# Nanobody substitutions against an 8-oxo-dGTP diphosphatase

A tryptophan in a surface loop was the most distinctive residue of this site on an 8-oxo-dGTP diphosphatase from Planctomycetota. Around its broad ring lay neighbouring loops, strands and a helical stretch, and the binder facing them was a nanobody. All structures here were modelled, so every effect on binding is a prediction rather than a measurement.

Target sequence: MIGVVVREGRFLLIRRSAHVVAPRYYCFPGGGIHPGESEEEALVREFREELAVEVRPIRKIWRSVTPWQVQLSWWSAEIRGETCPTPNPAEVESVHWTTADEMANLPDSLPSNFEFLQAFRNGLIALRVEDAI

Starting nanobody: QVQLVESGGGLVQPGGSLRLSCAASGFTLNDFFTYWVRQAPGKGPEWLSHMAAGSDEGKYTDSVKGRFTISRDNAKNTLYLQMNSLKPDDTAVYYCVASDPYNPDLDYWGQGTQVTVSS

Modelled complex:
Amino acid sequence: MIGVVVREGRFLLIRRSAHVVAPRYYCFPGGGIHPGESEEEALVREFREELAVEVRPIRKIWRSVTPWQVQLSWWSAEIRGETCPTPNPAEVESVHWTTADEMANLPDSLPSNFEFLQAFRNGLIALRVEDAI
Amino acid sequence: QVQLVESGGGLVQPGGSLRLSCAASGFTLNDFFTYWVRQAPGKGPEWLSHMAAGSDEGKYTDSVKGRFTISRDNAKNTLYLQMNSLKPDDTAVYYCVASDPYNPDLDYWGQGTQVTVSS
Repeated sequence: MIGVVVREGRFLLIRRSAHVVAPRYYCFPGGGIHPGESEEEALVREFREELAVEVRPIRKIWRSVTPWQVQLSWWSAEIRGETCPTPNPAEVESVHWTTADEMANLPDSLPSNFEFLQAFRNGLIALRVEDAI
Repeated sequence: QVQLVESGGGLVQPGGSLRLSCAASGFTLNDFFTYWVRQAPGKGPEWLSHMAAGSDEGKYTDSVKGRFTISRDNAKNTLYLQMNSLKPDDTAVYYCVASDPYNPDLDYWGQGTQVTVSS
């Protein structure tokens, strides 16, 4: 499951650590869902683990399917309070706030980033005032 | 069913060479991120090398750069690691790993092959 946090027209991305799969690649924060865990609970847990922040899941904004027919759930979320994302260096190398144009030009990006951008620019994904723009 | 099977490990003297192979079934390697990972006794896993989905470019950690070469044969659906100038510190179990490029935390591991570099 994948979290989309937007501030002032910029998306929150991470660069993955050198010590995980897809090392040093840019992606949205997220991860797998544990047994008995809802999508919202997984989102809150992943942001806490990766970035040491509490998030409020807002709504499911998109669903994509990988080549292996695995569904990815994309949720808008907002960071609670005024805390700044702090990378957990075991999983995250760095935090980045990027515009859509900047994201499109990042080297070493996961293909899901470009799939999201295409859907966003084509109007399949609409971010609303409630998504904490 | 997804399966990765490593082979080519063994005992080799310092300075020697080995070629590891990883035969994949149930999916197409070229569609996935593919990796070689090793784990020495008493140490955590070390991610040595990978190829991005659809790419022919190998990327390497500093400890093996210039000595190891990752490659993929798409016709045989097989990943390789050519290991040259082997050192005792290269002694480990070597794993072939593949991950979904759209969800890289969804990964598949082989059973591993032992490489021992000793006089």

Numbering runs sequentially along each chain, not by an antibody scheme. Each variant was built on the baseline, the best design up to that point, and compared with it.

## F32P+D100P

The predicted effect of F32P+D100P on binding was strongly negative. In the starting design, F32 in CDR1 rested against the target's tryptophan, W68, while D100 in CDR3 hydrogen-bonded to target T66. The variant could not be placed reliably on the target. Proline offers neither an aromatic face nor a polar side chain, and it restricts the backbone, so either substitution could have been responsible.

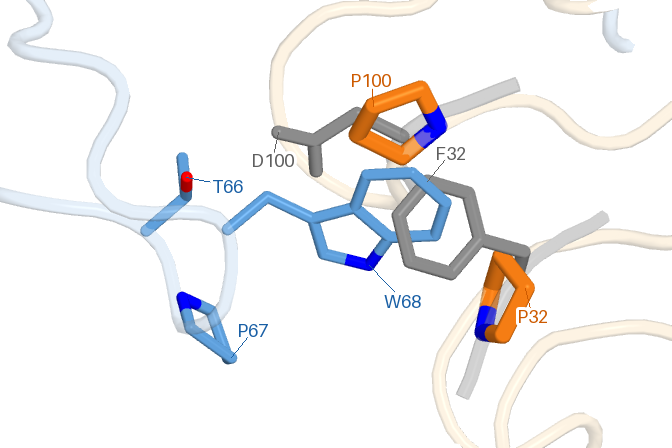
D100P and F32P beside target T66, P67 and W68, with old side chains in gray, new ones in orange and target residues in blue. Only one of the repeated predictions is pictured each time, with dashes for its possible hydrogen bonds; some don't hold up in repeat predictions, and the text doesn't count them.

## G26I+K59Y

Incorporating G26I+K59Y was predicted to reduce affinity sharply. G26 in CDR1 had made no lasting contact with the target, but K59 in CDR2 had formed a salt bridge with target D108. No dependable complex emerged. Tyrosine cannot supply lysine's positive charge, and isoleucine may have strained a backbone suited to glycine, but the two effects could not be separated.

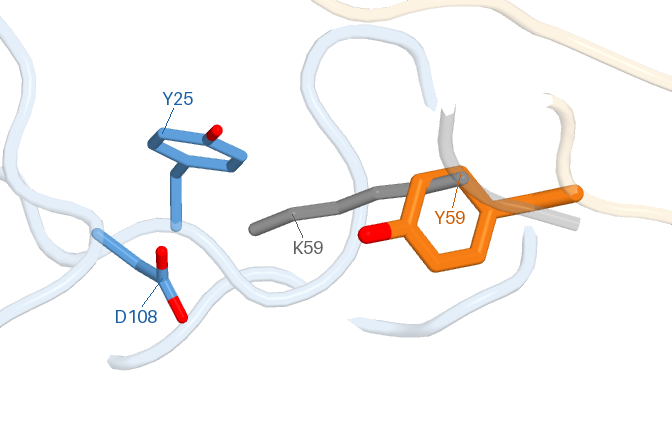
K59Y with target Y25 and D108.

## A52P+Y102L

Relative to the baseline, A52P+Y102L probably bound far better, according to the models. Position 52 in CDR2 only grazed target Y25, before and after. In CDR3, L102 occupied the same patch as the tyrosine had, against target T66, P67, P111, S112 and E115.

The differences appeared nearby. Binder F32 gained contact with target P67, F33 with P111, and framework W47 with V20. Binder P101 lost target P111, P104 lost R16, and D107 lost V21. The smaller leucine may have let the nanobody settle differently, although proline could also have stiffened CDR2. Both substitutions entered the baseline.

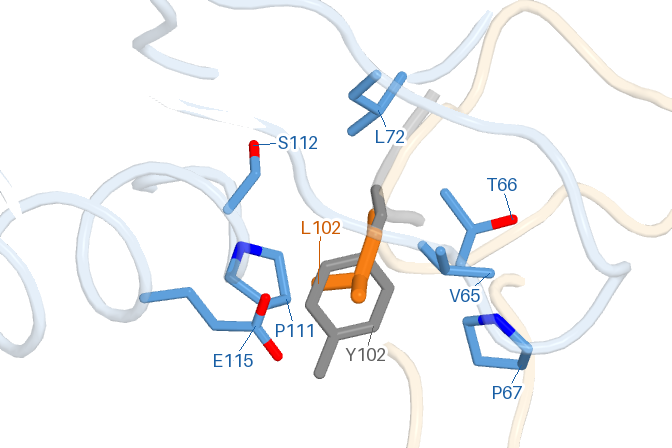
Y102L among target V65, T66, P67, L72, P111, S112 and E115.

## N103D

With N103D on the binder, predicted binding went up against the baseline. This CDR3 residue lay against target L72 as either asparagine or aspartate. The two are nearly the same shape, so the added negative charge may have mattered, but the contacts did not explain the gain. D103 was carried forward.

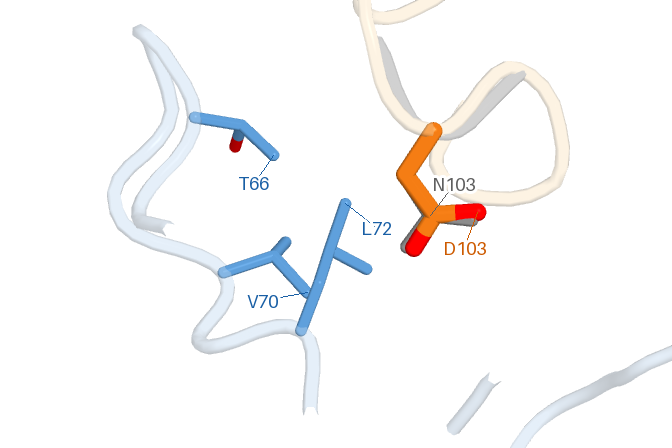
N103D near target T66, V70 and L72.

## L106M

The modelled effect of L106M on binding was positive. Both leucine and methionine at this CDR3 position touched target W68 and V70. Binder D103 now also reached V70, and P104 met target V21. Methionine is longer and more flexible than leucine, and it may have fitted this hydrophobic surface in a way that let the rest of the loop sit closer. M106 joined the baseline.

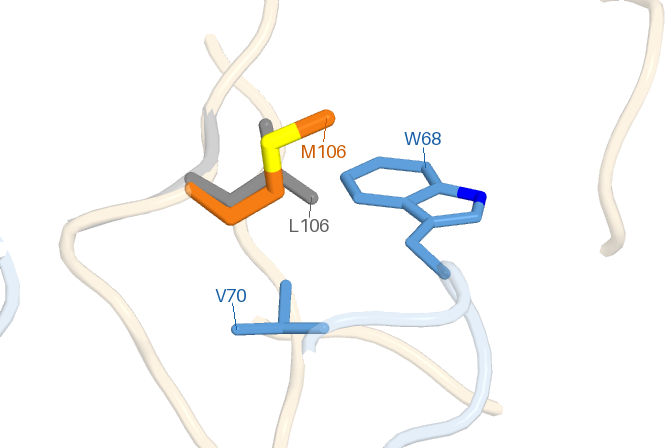
L106M against target W68 and V70.

## D100Q+L102I

Incorporating D100Q+L102I was expected to cost a great deal of affinity. In the current baseline, binder D100 hydrogen-bonded to both target T66 and the backbone of W68. L102 filled its patch and made a backbone hydrogen bond to target S112. The variant had no trustworthy binding position. Glutamine is longer than aspartate and uncharged, while isoleucine branches closer to the backbone than leucine, so either could have disturbed this closely fitted stretch. The baseline stood.

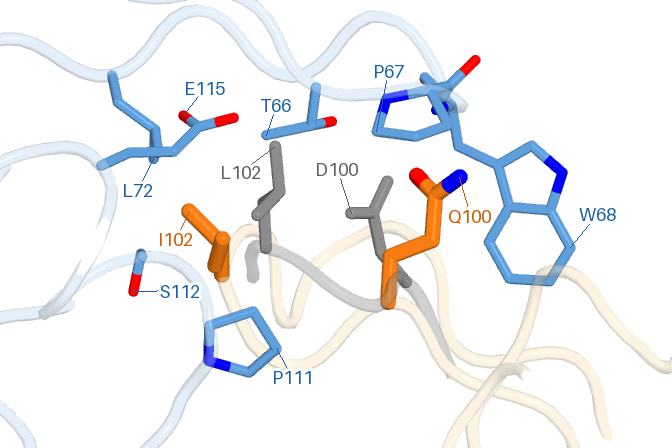
L102I and D100Q, laid onto the earlier design's pose, with target T66, P67, W68, L72, P111, S112 and E115.

## H50Y

Relative to the baseline, H50Y was computed to bind far worse. H50 in CDR2 had leaned on target Y25 and hydrogen-bonded to it. Tyrosine touched both Y25 and P23 but lost that bond. Binder F33 gained target A22, whereas Y35 lost its close packing with A22, and W47 lost both its packing with target H19 and its hydrogen bond to that residue's backbone. The larger ring seems to have pushed its neighbours out of register, and H50 was kept.

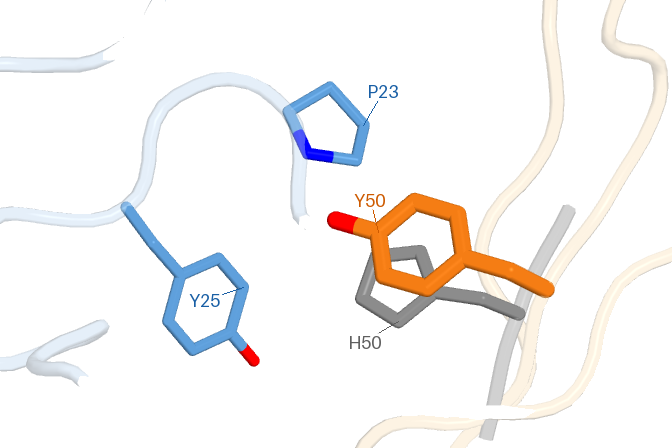
H50Y next to target P23 and Y25.

## P101A

With P101A on the binder, predicted binding fell steeply. P101 in CDR3 had rested on target P67, and the alanine variant found no convincing placement. Besides offering a small nonpolar surface, proline limits backbone motion. It may therefore have held D100 and L102, on either side of it, in position for their hydrogen bonds. The proline stayed.

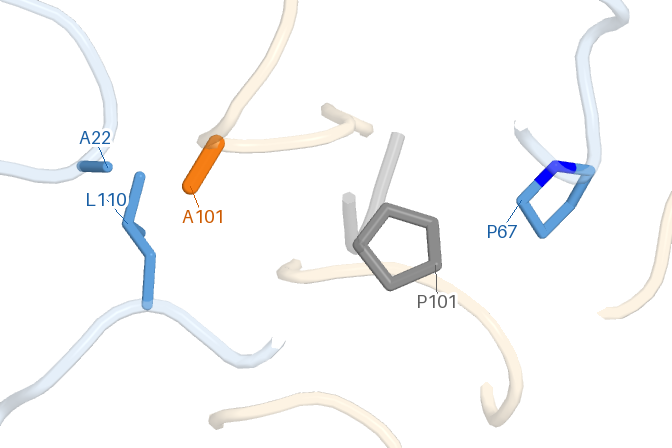
P101A, laid onto the earlier design's pose, with target A22, P67 and L110.

## F33Y+L102N

The computed effect of F33Y+L102N on binding was severely negative. F33 in CDR1 had sat against target Y25, L110 and P111, and L102 had covered the adjoining patch that included P67 and P111. The modelled complex became unreliable. Both substitutions put polar groups against largely nonpolar surface, where shedding water is costly without a hydrogen-bond partner. Neither could be blamed individually, and neither was kept.

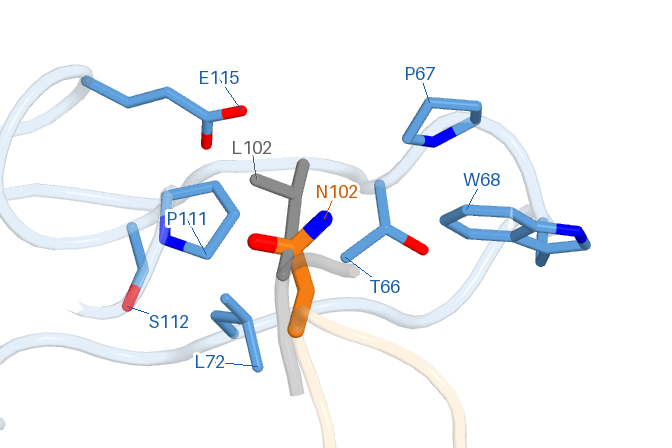
L102N among target T66, P67, W68, L72, P111, S112 and E115.

## D100H

Incorporating D100H was predicted to lower affinity greatly. Where aspartate had bonded to target T66 and the W68 backbone, histidine gave no credible bound arrangement. Its ring can form hydrogen bonds, but it is bulkier and lacks the negative charge, so it probably could not reproduce the carboxylate's interactions.

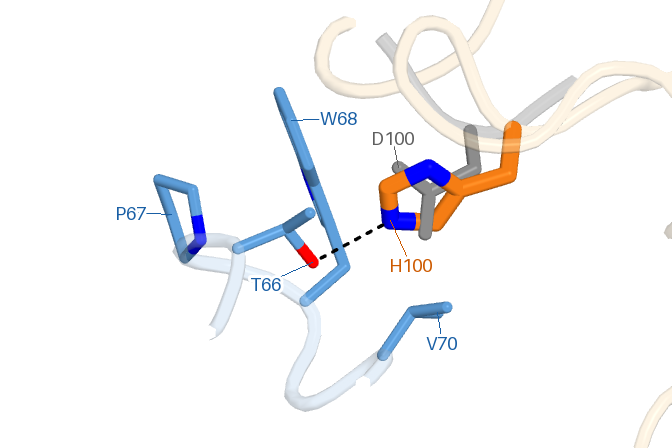
D100H beside target T66, P67, W68 and V70.

## D100N

Relative to the baseline, D100N was expected to bind much worse. This variant also could not be positioned with any certainty. Asparagine preserves aspartate's size, but removes the charge and swaps an accepting oxygen for a donating amide group. The result suggested that shape alone was not enough, and that target T66 and the W68 backbone called for the carboxylate itself. D100 remained.

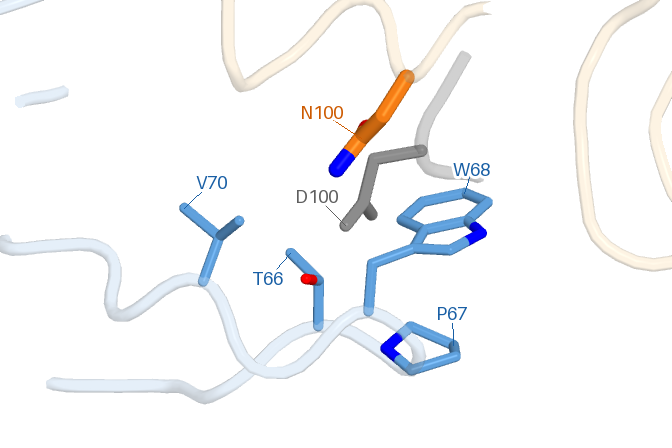
D100N beside target T66, P67, W68 and V70.

## L102Y

With L102Y on the binder, modelled binding dropped far below the baseline. The restored tyrosine touched the same target residues as leucine and kept the backbone bond to S112. Around it, binder F32 lost target P67, F33 lost P111, and W47 lost its bond to the H19 backbone. Binder F33 gained target A22, H50 gained P23, and P101 regained P111.

This partly reversed the rearrangement seen with A52P+Y102L, even though P52 was still present. It therefore pointed to leucine as a real contributor to that earlier gain, perhaps because its smaller size let CDR1 approach the target's prolines. L102 was retained.

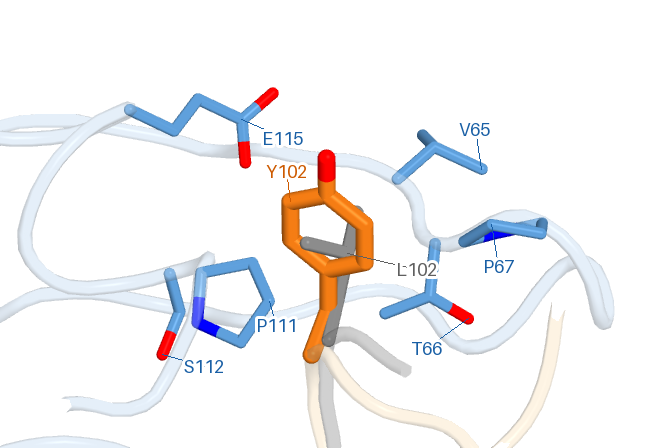
L102Y among target V65, T66, P67, P111, S112 and E115.

## D100Y+P101F

The predicted effect of D100Y+P101F on binding was heavily negative. Two large aromatic rings replaced the aspartate and proline that had engaged target T66, P67 and W68, and no well-defined complex resulted. Crowding was possible, but the earlier single substitutions suggested that losing either original residue would have been enough.

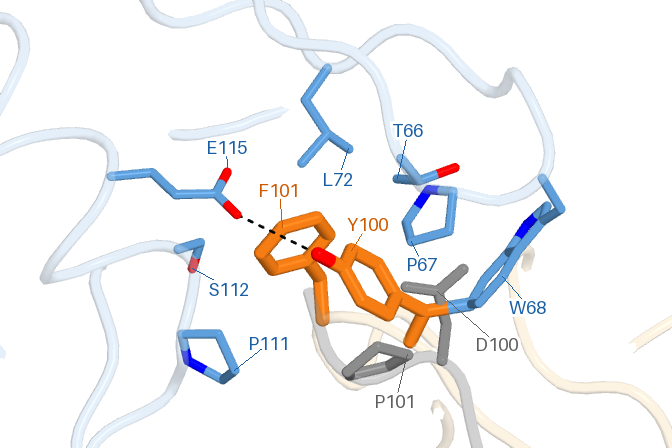
D100Y and P101F with target T66, P67, W68, L72, P111, S112 and E115.

## D103L+Y108F

Incorporating D103L+Y108F was computed to reduce affinity. Binder L103 touched target V70 and L72, just as aspartate had, so matching those hydrophobic neighbours brought no evident benefit. At the end of CDR3, binder Y108 had lain against target W68, whereas phenylalanine only brushed it. The loosened contact, the lost charge or both could have explained the decline, and the baseline was unchanged.

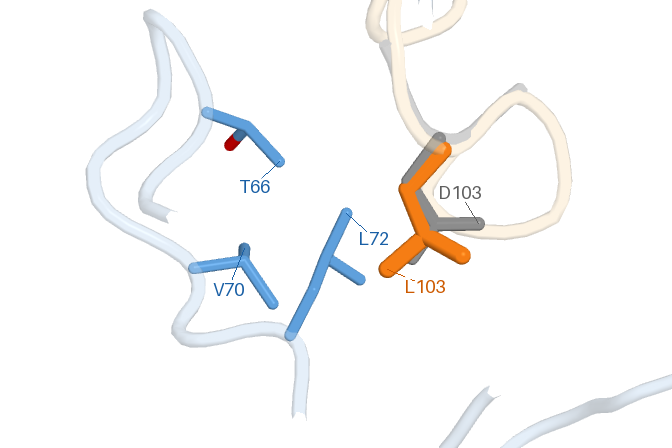
D103L near target T66, V70 and L72.

## M106F

Relative to the baseline, M106F probably bound about the same in the models. Phenylalanine kept the contacts with target W68 and V70, although binder P104 lost target V21. The position seemed to accept either a flexible chain or a ring, both of which may reach further across this surface than leucine. With no clear gain, M106 stayed.

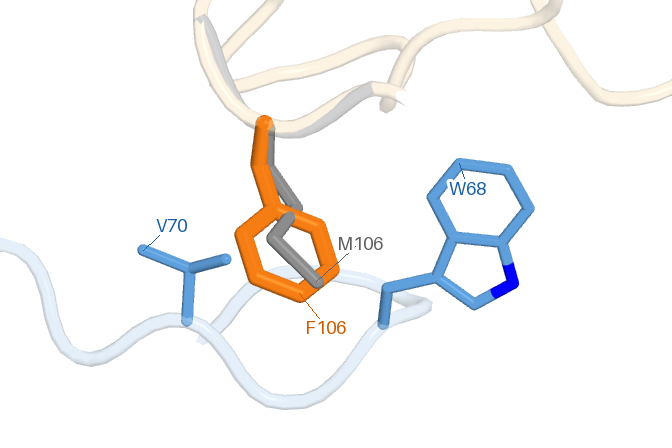
M106F against target W68 and V70.

## K59A

With K59A on the binder, predicted binding went down substantially. Alanine could not replace the salt bridge to target D108 and made no consistent contact of its own. The nanobody moved on the target, and binder W47 and L102 lost their hydrogen bonds involving target H19 and S112. The charge pair thus appeared to steady the whole orientation, which also fitted the result for G26I+K59Y. K59 was kept.

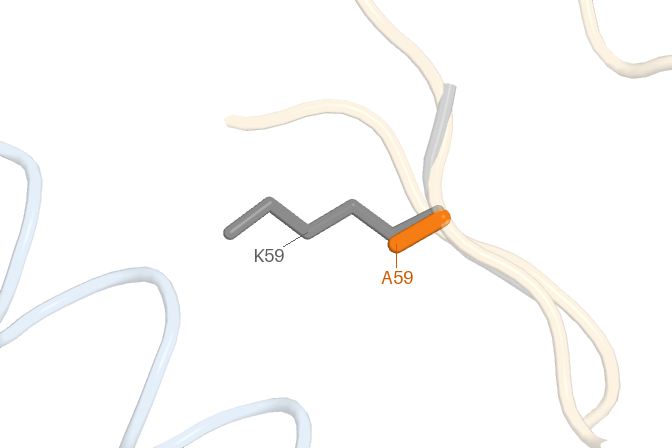
K59A, with the old binder laid onto the new pose and no target residue close enough to be drawn.

## The final design

The best design carried A52P+Y102L+N103D+L106M. It was predicted to bind far better than the starting nanobody, and its interface was modelled with confidence.

Final nanobody: QVQLVESGGGLVQPGGSLRLSCAASGFTLNDFFTYWVRQAPGKGPEWLSHMPAGSDEGKYTDSVKGRFTISRDNAKNTLYLQMNSLKPDDTAVYYCVASDPLDPDMDYWGQGTQVTVSS

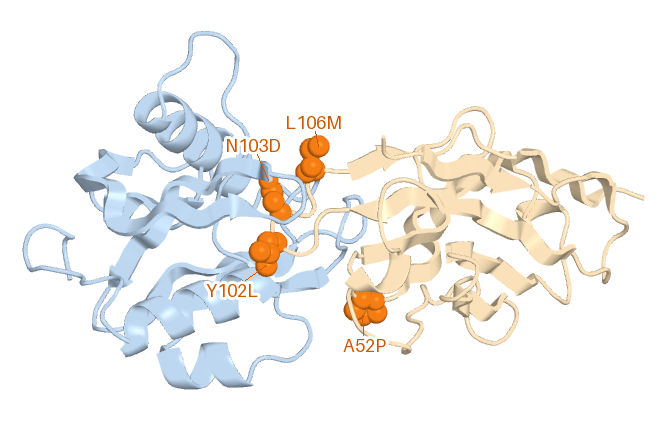
The final complex, with the target in pale blue, the binder in pale orange and side chains that differ from the start as orange spheres.

## What this target wants from a binder

The predictions favored a precisely shaped CDR3 against the target's T66 to W68 stretch. That meant aspartate at 100 for hydrogen bonding, proline at 101 against P67, and leucine at 102 between that stretch and the helical P111, S112 and E115. Aspartate was preferred to asparagine at 103, and methionine or phenylalanine suited 106, over target W68 and V70. Binder V2, F27, F32 and Y108 completed the surroundings of W68.

Outside CDR3, the models favored lysine at 59 opposite target D108 and histidine at 50 bonded to target Y25. Binder F33 covered target Y25, L110 and P111, while Y35 and W47 held the H19 to A22 loop and D105 paired with target R16, although these were not tested individually.

The predictions argued against replacing D100, even with asparagine, and against removing the P101 ring or the K59 charge. They also disfavored tyrosine at 50 or 102, where a larger ring still touched the target but appeared to displace useful contacts around it.